The target is a tail assembly chaperone from Ktedonobacteraceae.

Target sequence: MSEQFLFDDFFVAQDASDEGELIEVEINDRLVPVYIKRGLSFEDKAAAKAVGVKQRVKPNGEVEIVSMDEAAFAVELLYRCIVSWPFVYSSGRKVPVSRENIRLMLSEGAEAVAQVLLQRINKKREAKQPFTTPSE

Starting nanobody sequence: EVQLVESGGGVVQPGGSLRLSCAASGSTSSILNMAWYRQAPGKQRELVALIEVFGDTKSADSVKGRFTISRVNAKDTVYLQMNSLRPEDTALYYCYMRVFRWGGGEEYWGQGTLVTVSS

Predicted starting complex, target first:
């Protein structure tokens, strides 16, 4: 009993109160605060691959990645990763985080957010130190 | 602009091992895929091993169980561990990276590192 298998160490949190991790992204010469998920679930990753990765079966039976639809991949990735963004309509109503609205972002802005997300995905998480073992 | 620098090639006896390295320099924050390809004289360039965007790996049947592709996230370095080398593995080995761009990705190739398997 010297070690627990804590949910947060093995699962992606789905807590509605979790606002996510703040990132600041430069879009149209302004810093835009965006909140992103702390990690992607298996389902999130699978969904992004399904829309953005084109494959074929090689003569040797292996699956080969033939092409990537980077825009489709990025739209799905952003949709799955963004918890909230600060954009509003002229009425003051919040712009919902949706695939349609992500497709309407200025390309430089959408690319900047996608690049931050991909950078985090490409990072290898360091092995965490063991948590303090609870005695009770 | 990304530049890829391969190292680790050389001459090795059948049954031996080599480890190829590919270090990326420049702006590499948005790498989608990393791979090793090879081309033997008179043959088509072929995929040897691939790391897809979320880290899953794939390899050609001809090297499965013998070659392992891996990466070091902090350095944007990809490795190819080649074990149980055979004469037919003799080739020029190329590092490949695909980098994200909203309007279509950019592909980068290294200059290649020669692997010769002979007694």
């Amino acid at each position: 009993m010297s070690e627990q298998f804590l949910f947060d160490d093995f699962f992606v949190a789905q807590d509605a109160s979790d606002e996510g991790e703040l990132i600041e992204v430069e879009i149209n010469d302004r810093l835009v605060p965006v909140y992103i998920k702390r990690g992607l679930s298996f389902e999130d990753k699978a969904a992004a691959k399904a829309v953005g990765v084109k494959q074929r079966v090689k003569p040797n039976g292996e699956v080969e990645i033939v092409s990537m639809d980077e825009a489709a991949f990025a739209v799905e990735l952003l949709y799955r990763c963004i918890v909230s963004w600060p954009f509003v309509y002229s009425s003051g109503r919040k712009v919902p985080v949706s695939r349609e609205n992500i497709r309407l972002m200025l390309s430089e802005g959408a690319e900047a957010v996608a690049q931050v997300l991909l950078q985090r995905i490409n990072k290898k998480r360091e092995a965490k130190q063991p948590f303090t073992t609870p005695s009770e | 602009e990304v530049q890829l620098v391969e190292s680790g090639g050389g001459v090795v006896q059948p049954g031996g091992s080599l480890r190829l390295s590919c270090a990326a320099s420049g702006s590499t924050s948005s790498i989608l895929n990393m791979a090793w390809y090879r081309q033997a004289p008179g043959k088509q360039r072929e995929l040897v091993a691939l790391i897809e965007v979320f880290g899953d790996t794939k390899s050609a049947d001809s090297v499965k169980g013998r070659f392992t592709i891996s990466r070091v996230n902090a350095k944007d370095t990809v490795y190819l561990q080649m074990n149980s080398l055979r004469p037919e593995d003799t080739a020029l080995y190329y590092c490949y990276m695909r980098v994200f761009r909203w309007g279509g990705g950019e592909e980068y190739w290294g200059q290649g590192t020669l692997v010769t398997v002979s007694s």

All structures and outcomes here are computed predictions, not measurements, and real binding may differ.

In the first trial, under the binder mutations S29->L, S30->T and W102->V, the interface is predicted to become stronger. In CDR1, L29 loosens a contact with target Q119, while T30 hydrogen-bonds to Q119 and settles against target Q115 and L118. In CDR3, V102 gives up the tryptophan's contacts with target A74, V75 and A110 but gains backbone hydrogen bonds to target A71 and E111. The smaller side chain may let the loop approach more closely, though no mutation can be credited alone. This design becomes the template.

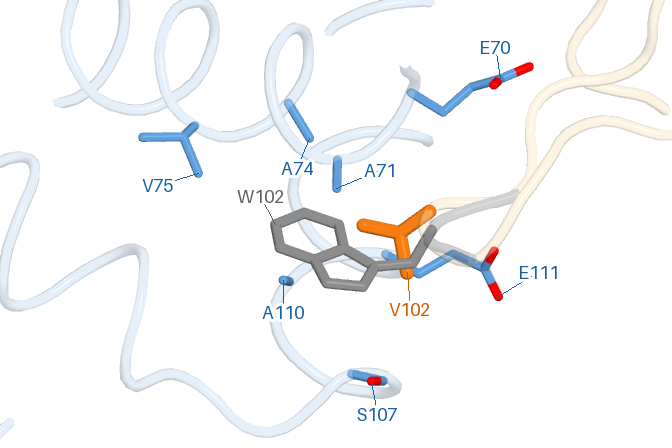
W102->V near target A71, A74 and E111, with the old side chain gray, the new one orange and target residues blue. Only one of the repeated predictions is pictured each time, with dashes for its possible hydrogen bonds; some don't hold up in repeat predictions, and the text doesn't count them.

The next trial evaluates F100->L. This binder is predicted to bind far more weakly than the template. The CDR3 phenylalanine lies against target E70, A74, A114, Q115 and L118, whereas leucine keeps only E70. The broad ring probably bridges helical surfaces that leucine, although also hydrophobic, cannot span.

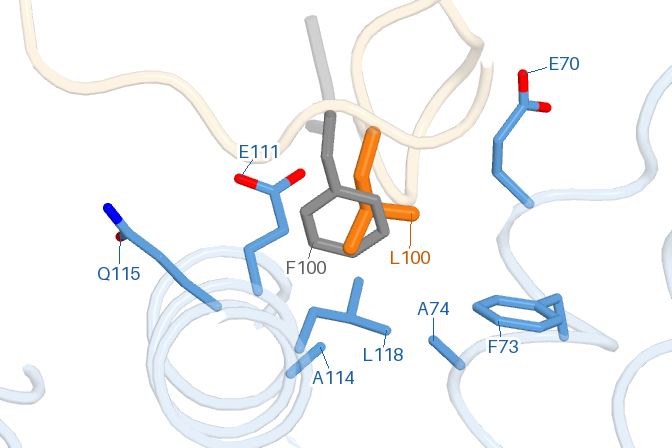
F100->L among target E70, A74, A114, Q115 and L118.

For binding to the target, G105->Y is predicted to be very harmful. The backbone of this CDR3 glycine hydrogen-bonds to target E70, and with tyrosine the binder can no longer be placed reliably. The loop may need glycine's small size or its unusual backbone freedom.

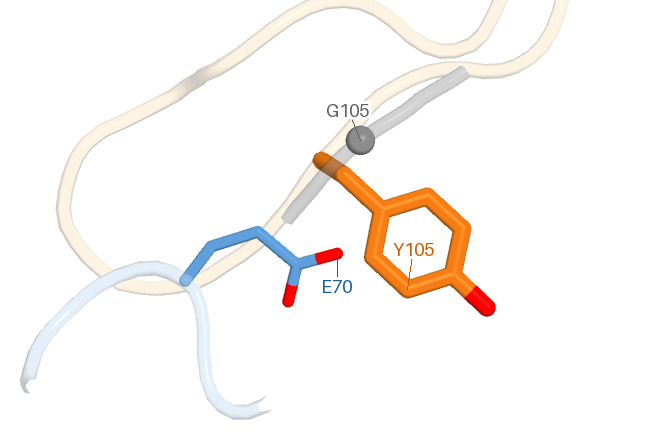
G105->Y beside target E70.

With L50->R, F54->T and G55->S in CDR2, modelled binding suffers badly. In the template, L50 rests on target I65, G55 skims target R125, and F54 nestles among target K45, A48, K49, F73, L77 and I121. The variant has no dependable bound arrangement. Losing hydrophobic packing is a plausible cause, but this trial cannot separate the mutations.

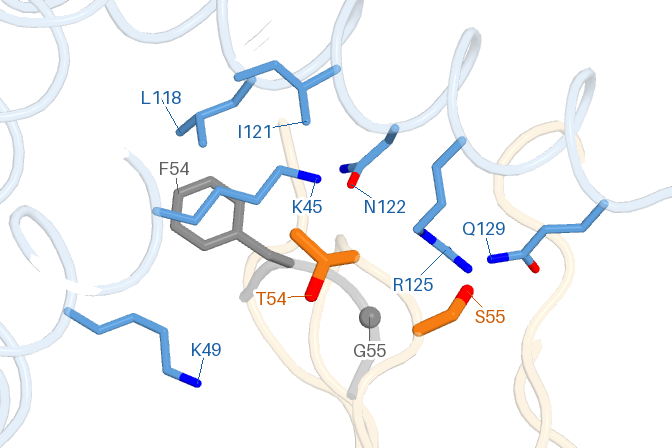
F54->T and G55->S, overlaid on the template's pose, near target K45, K49, I121 and R125.

The prediction for G104->R is that it weakens binding. Glycine and arginine alike only graze target E70, so the added CDR3 charge earns no salt bridge. Elsewhere, binder N73 loses a backbone hydrogen bond to target E126 and binder V102 leaves target S107, suggesting a shift in how the binder sits.

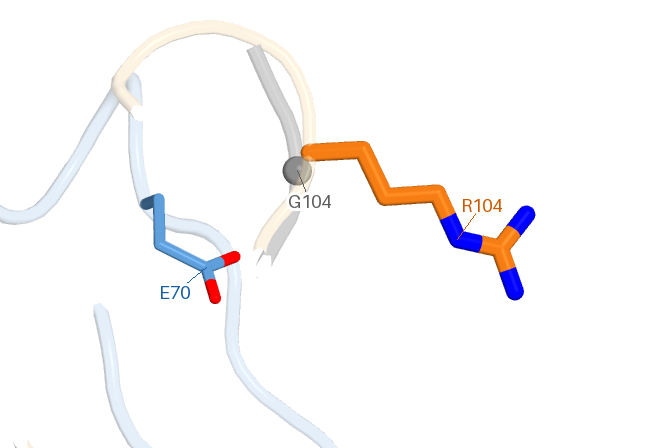
G104->R beside target E70.

Under G105->L, the interface is expected to become much weaker. As with tyrosine, no trustworthy complex emerges in which to look for the backbone bond to target E70. Since aliphatic and aromatic replacements both fare poorly, glycine itself seems to matter.

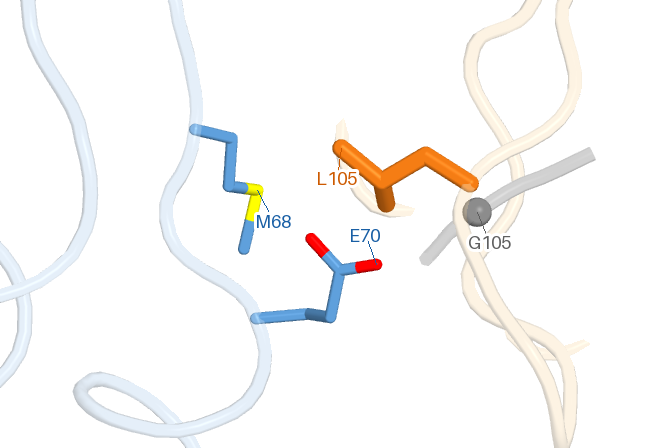
G105->L near target M68 and E70.

With T28->K, the binder is predicted to bind about as strongly as the template. This CDR1 threonine only brushes target Q119, and lysine finds no lasting partner, so there appears to be little to lose or gain. The template keeps T28.

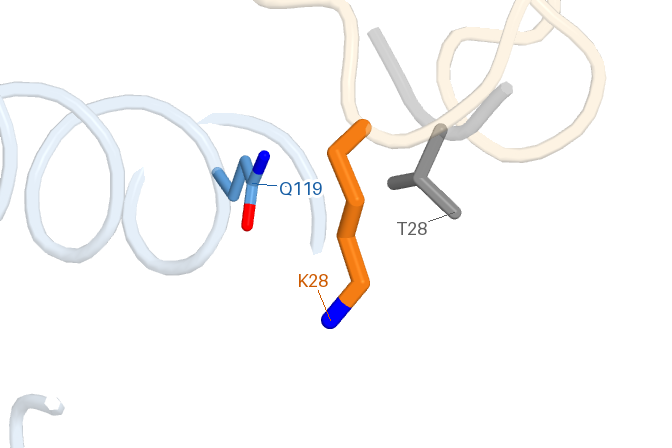
T28->K beside target Q119.

For predicted binding, F54->H is severely harmful. Phenylalanine sits among target F73, L77, I121 and the lysines K45 and K49, whose long stems offer hydrocarbon surface. With histidine, the binder's placement is uncertain. A smaller, more polar ring apparently does not satisfy this pocket.

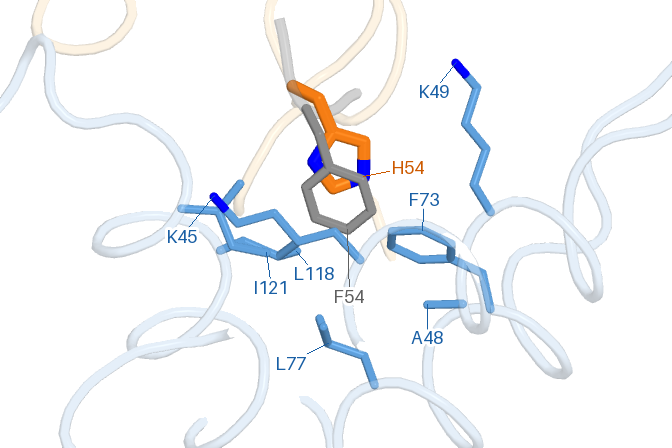
F54->H among target K45, K49, F73, L77 and I121.

When L50->I, R98->I and F100->P are combined, computed binding suffers greatly. The template's L50 touches target I65, its R98 lies on target M68 and forms a salt bridge with target E70, and its F100 reaches from E70 to target L118. The variant finds no convincing fit. It lacks both the charge and the ring, and proline restricts the CDR3 backbone, so several causes are possible.

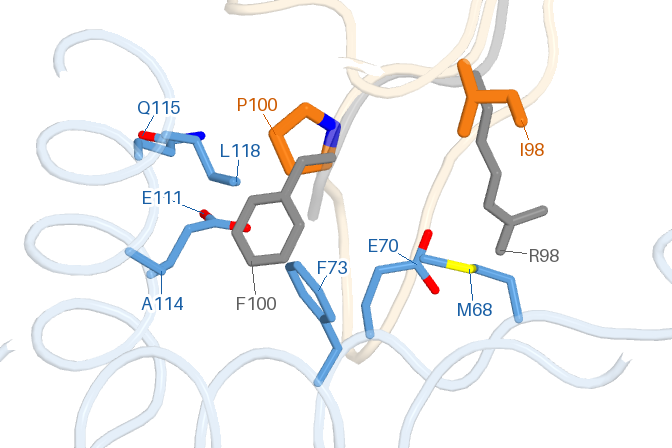
F100->P and R98->I, overlaid on the template's pose, near target M68, E70, F73 and L118.

The expectation for F54->R is that it sharply weakens binding. The ring's snug seat by target F73 and I121 gives way to an unresolved complex. Arginine would bring a positive charge into a hydrophobic pocket flanked by target K45 and K49, probably a mismatch in both polarity and charge.

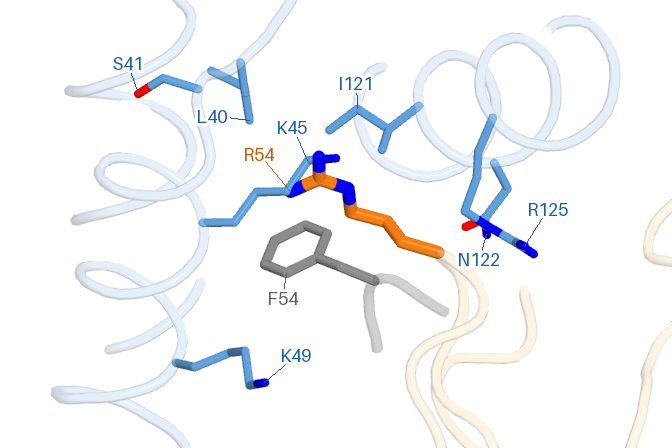
F54->R, overlaid on the template's pose, near target K45, K49, I121 and R125.

Under L50->D, F54->N and K58->Y, the modelled interface becomes far weaker. In the template, these CDR2 positions contact target I65, the pocket around target F73, and target V63, respectively. The new contacts are too uncertain to read, but exchanging hydrophobic residues for polar ones is a likely cost.

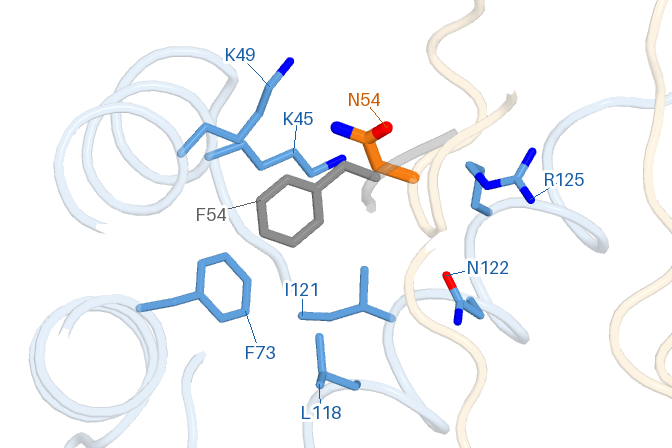
F54->N, overlaid on the template's pose, near target K45, K49, F73 and I121.

The next trial evaluates L50->Q, G55->S and D56->H. This binder is expected to bind more weakly than the template. S55 gains a hydrogen bond to target R125, but Q50 scarcely reaches target I65, and H56 loses the aspartate's salt bridge to target K49. The new bond seems not to repay the losses, though each mutation's share is unknown.

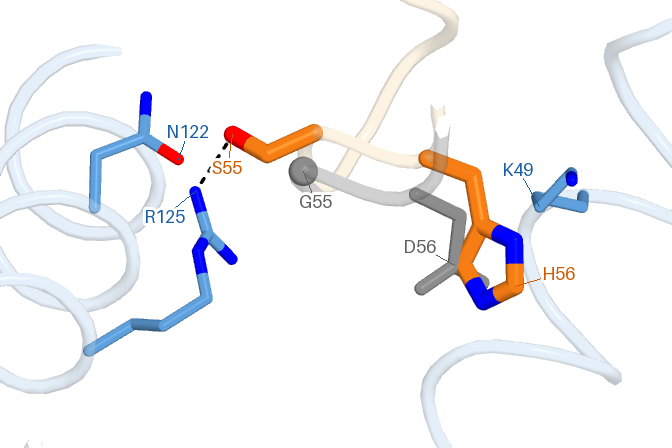
G55->S and D56->H near target K49, N122 and R125.

For binding to the target, F54->N alone is predicted to be highly damaging. The binder has no settled position, presumably because a short, polar amide cannot replace the ring against target F73, L77 and I121. This mutation could therefore suffice to explain the earlier combination that contained it.

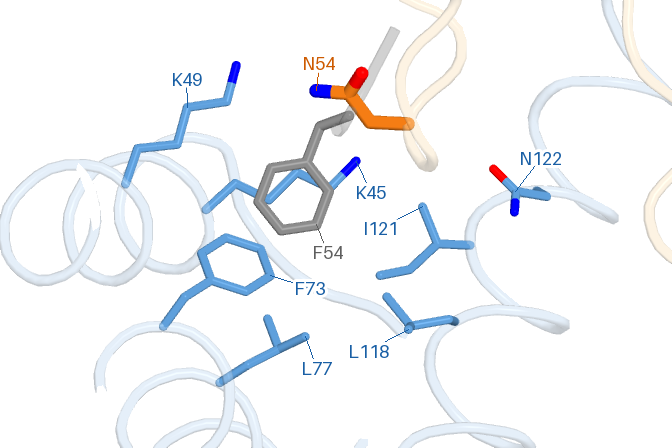
F54->N among target K45, K49, F73, L77 and I121.

With R98->I alone, predicted binding suffers heavily. Arginine offers both a long stem to target M68 and a positive charge to target E70, and with isoleucine the docking becomes unreliable. A short, branched hydrophobic residue probably lacks the reach as well as the charge.

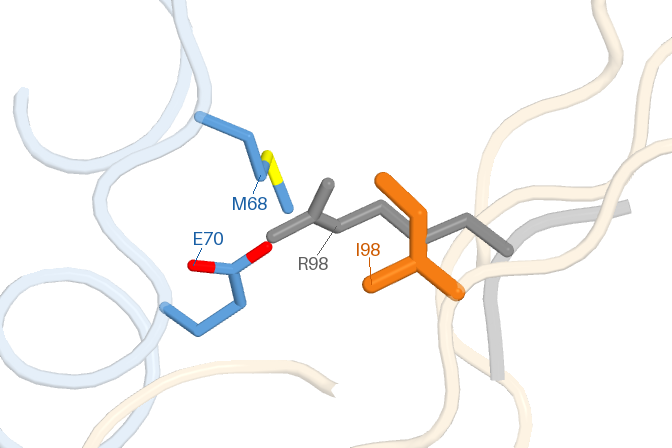
R98->I near target M68 and E70.

The prediction for L29->V, F54->L and G104->P is that together they weaken binding. V29 loses a faint contact with target Q119, and P104, like glycine, only skims target E70. L54 retains target K45, K49, F73 and I121 but loses A48 and L77. Leucine thus seems to fill the pocket in part, unlike the polar replacements, although the decline cannot be assigned to it alone.

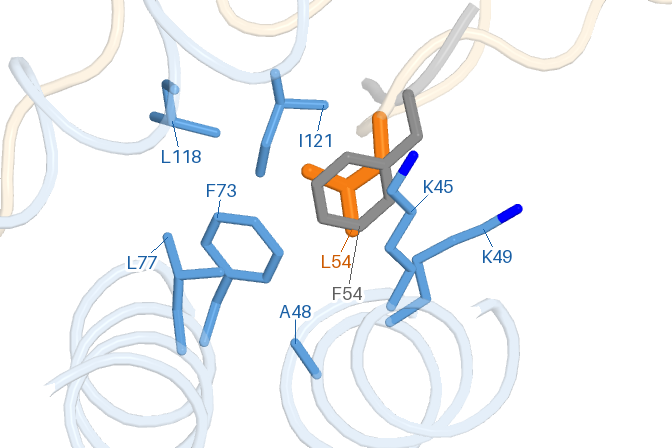
F54->L among target K45, A48, K49, F73, L77 and I121.

Under L32->F, the interface is predicted to become stronger. The CDR1 leucine touches target M68 and E70, whereas phenylalanine keeps M68 and trades E70 for target V53 and F73. The larger ring appears to reach a more hydrophobic patch, including an aromatic partner. F32 joins the template.

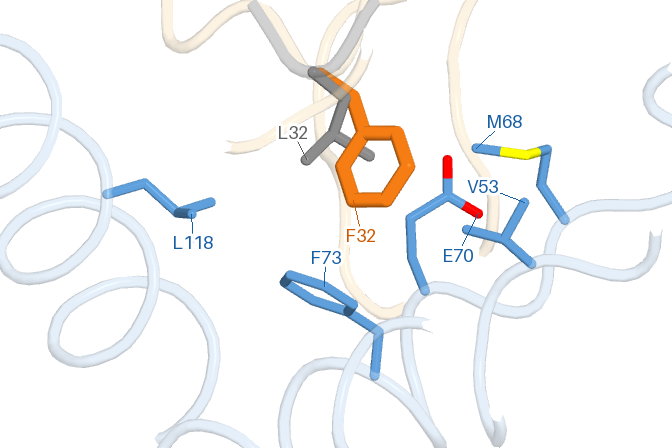
L32->F near target V53, M68, E70 and F73.

With K58->I, the binder is predicted to bind more strongly than the template. The CDR2 lysine hydrogen-bonds to target Q55 and leans on target V63. Isoleucine forfeits that bond but covers both V63 and I65, and this nonpolar face of a target strand probably suits it better than a charged residue. Some CDR1 contacts with target Q115 and Q119 also rearrange. I58 is carried forward.

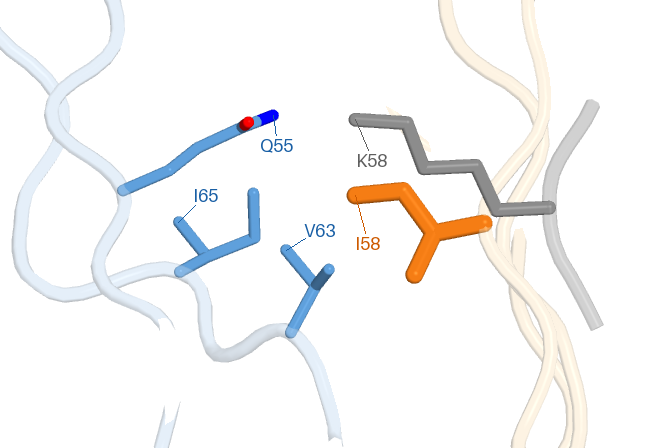
K58->I near target Q55, V63 and I65.

The best design overall carries S29->L, S30->T, L32->F, K58->I and W102->V. It is predicted to bind far better than the starting nanobody, and its interface is modelled with confidence.

Final sequence: EVQLVESGGGVVQPGGSLRLSCAASGSTLTIFNMAWYRQAPGKQRELVALIEVFGDTISADSVKGRFTISRVNAKDTVYLQMNSLRPEDTALYYCYMRVFRVGGGEEYWGQGTLVTVSS

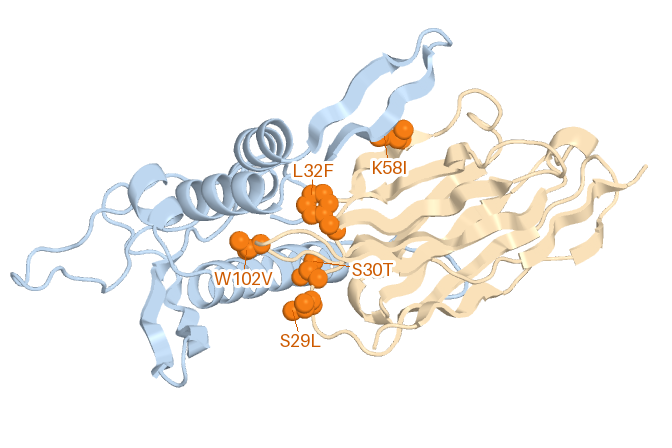
The final complex, with the target pale blue, the binder pale orange and side chains that differ from the start as orange spheres.

Against this target, the predictions favor aromatic rings at binder positions 32, 54 and 100, all meeting target F73. F32 extends to target V53 and M68, F54 to target K45, K49 and I121, and F100 to target E70 and L118. Alongside them, the aliphatic binder residues L50 and I58 cover the target strand bearing V63 and I65.

Around this hydrophobic center, the favored design pairs opposite charges: binder R98 with target E70, binder E52 and D56 with target K49, and binder R101 with target E111. Of these, only R98 is tested alone. Binder T30 and the backbone at V102 add hydrogen bonds, though their mutations are only assessed as part of a group.

The predictions argue against polar or charged residues at binder position 54, shrinking F100 to leucine, trading R98 for isoleucine, putting arginine at 104, or adding bulk at G105. They favor keeping the existing anchors and the CDR3 glycines while extending hydrophobic contact at positions 32 and 58.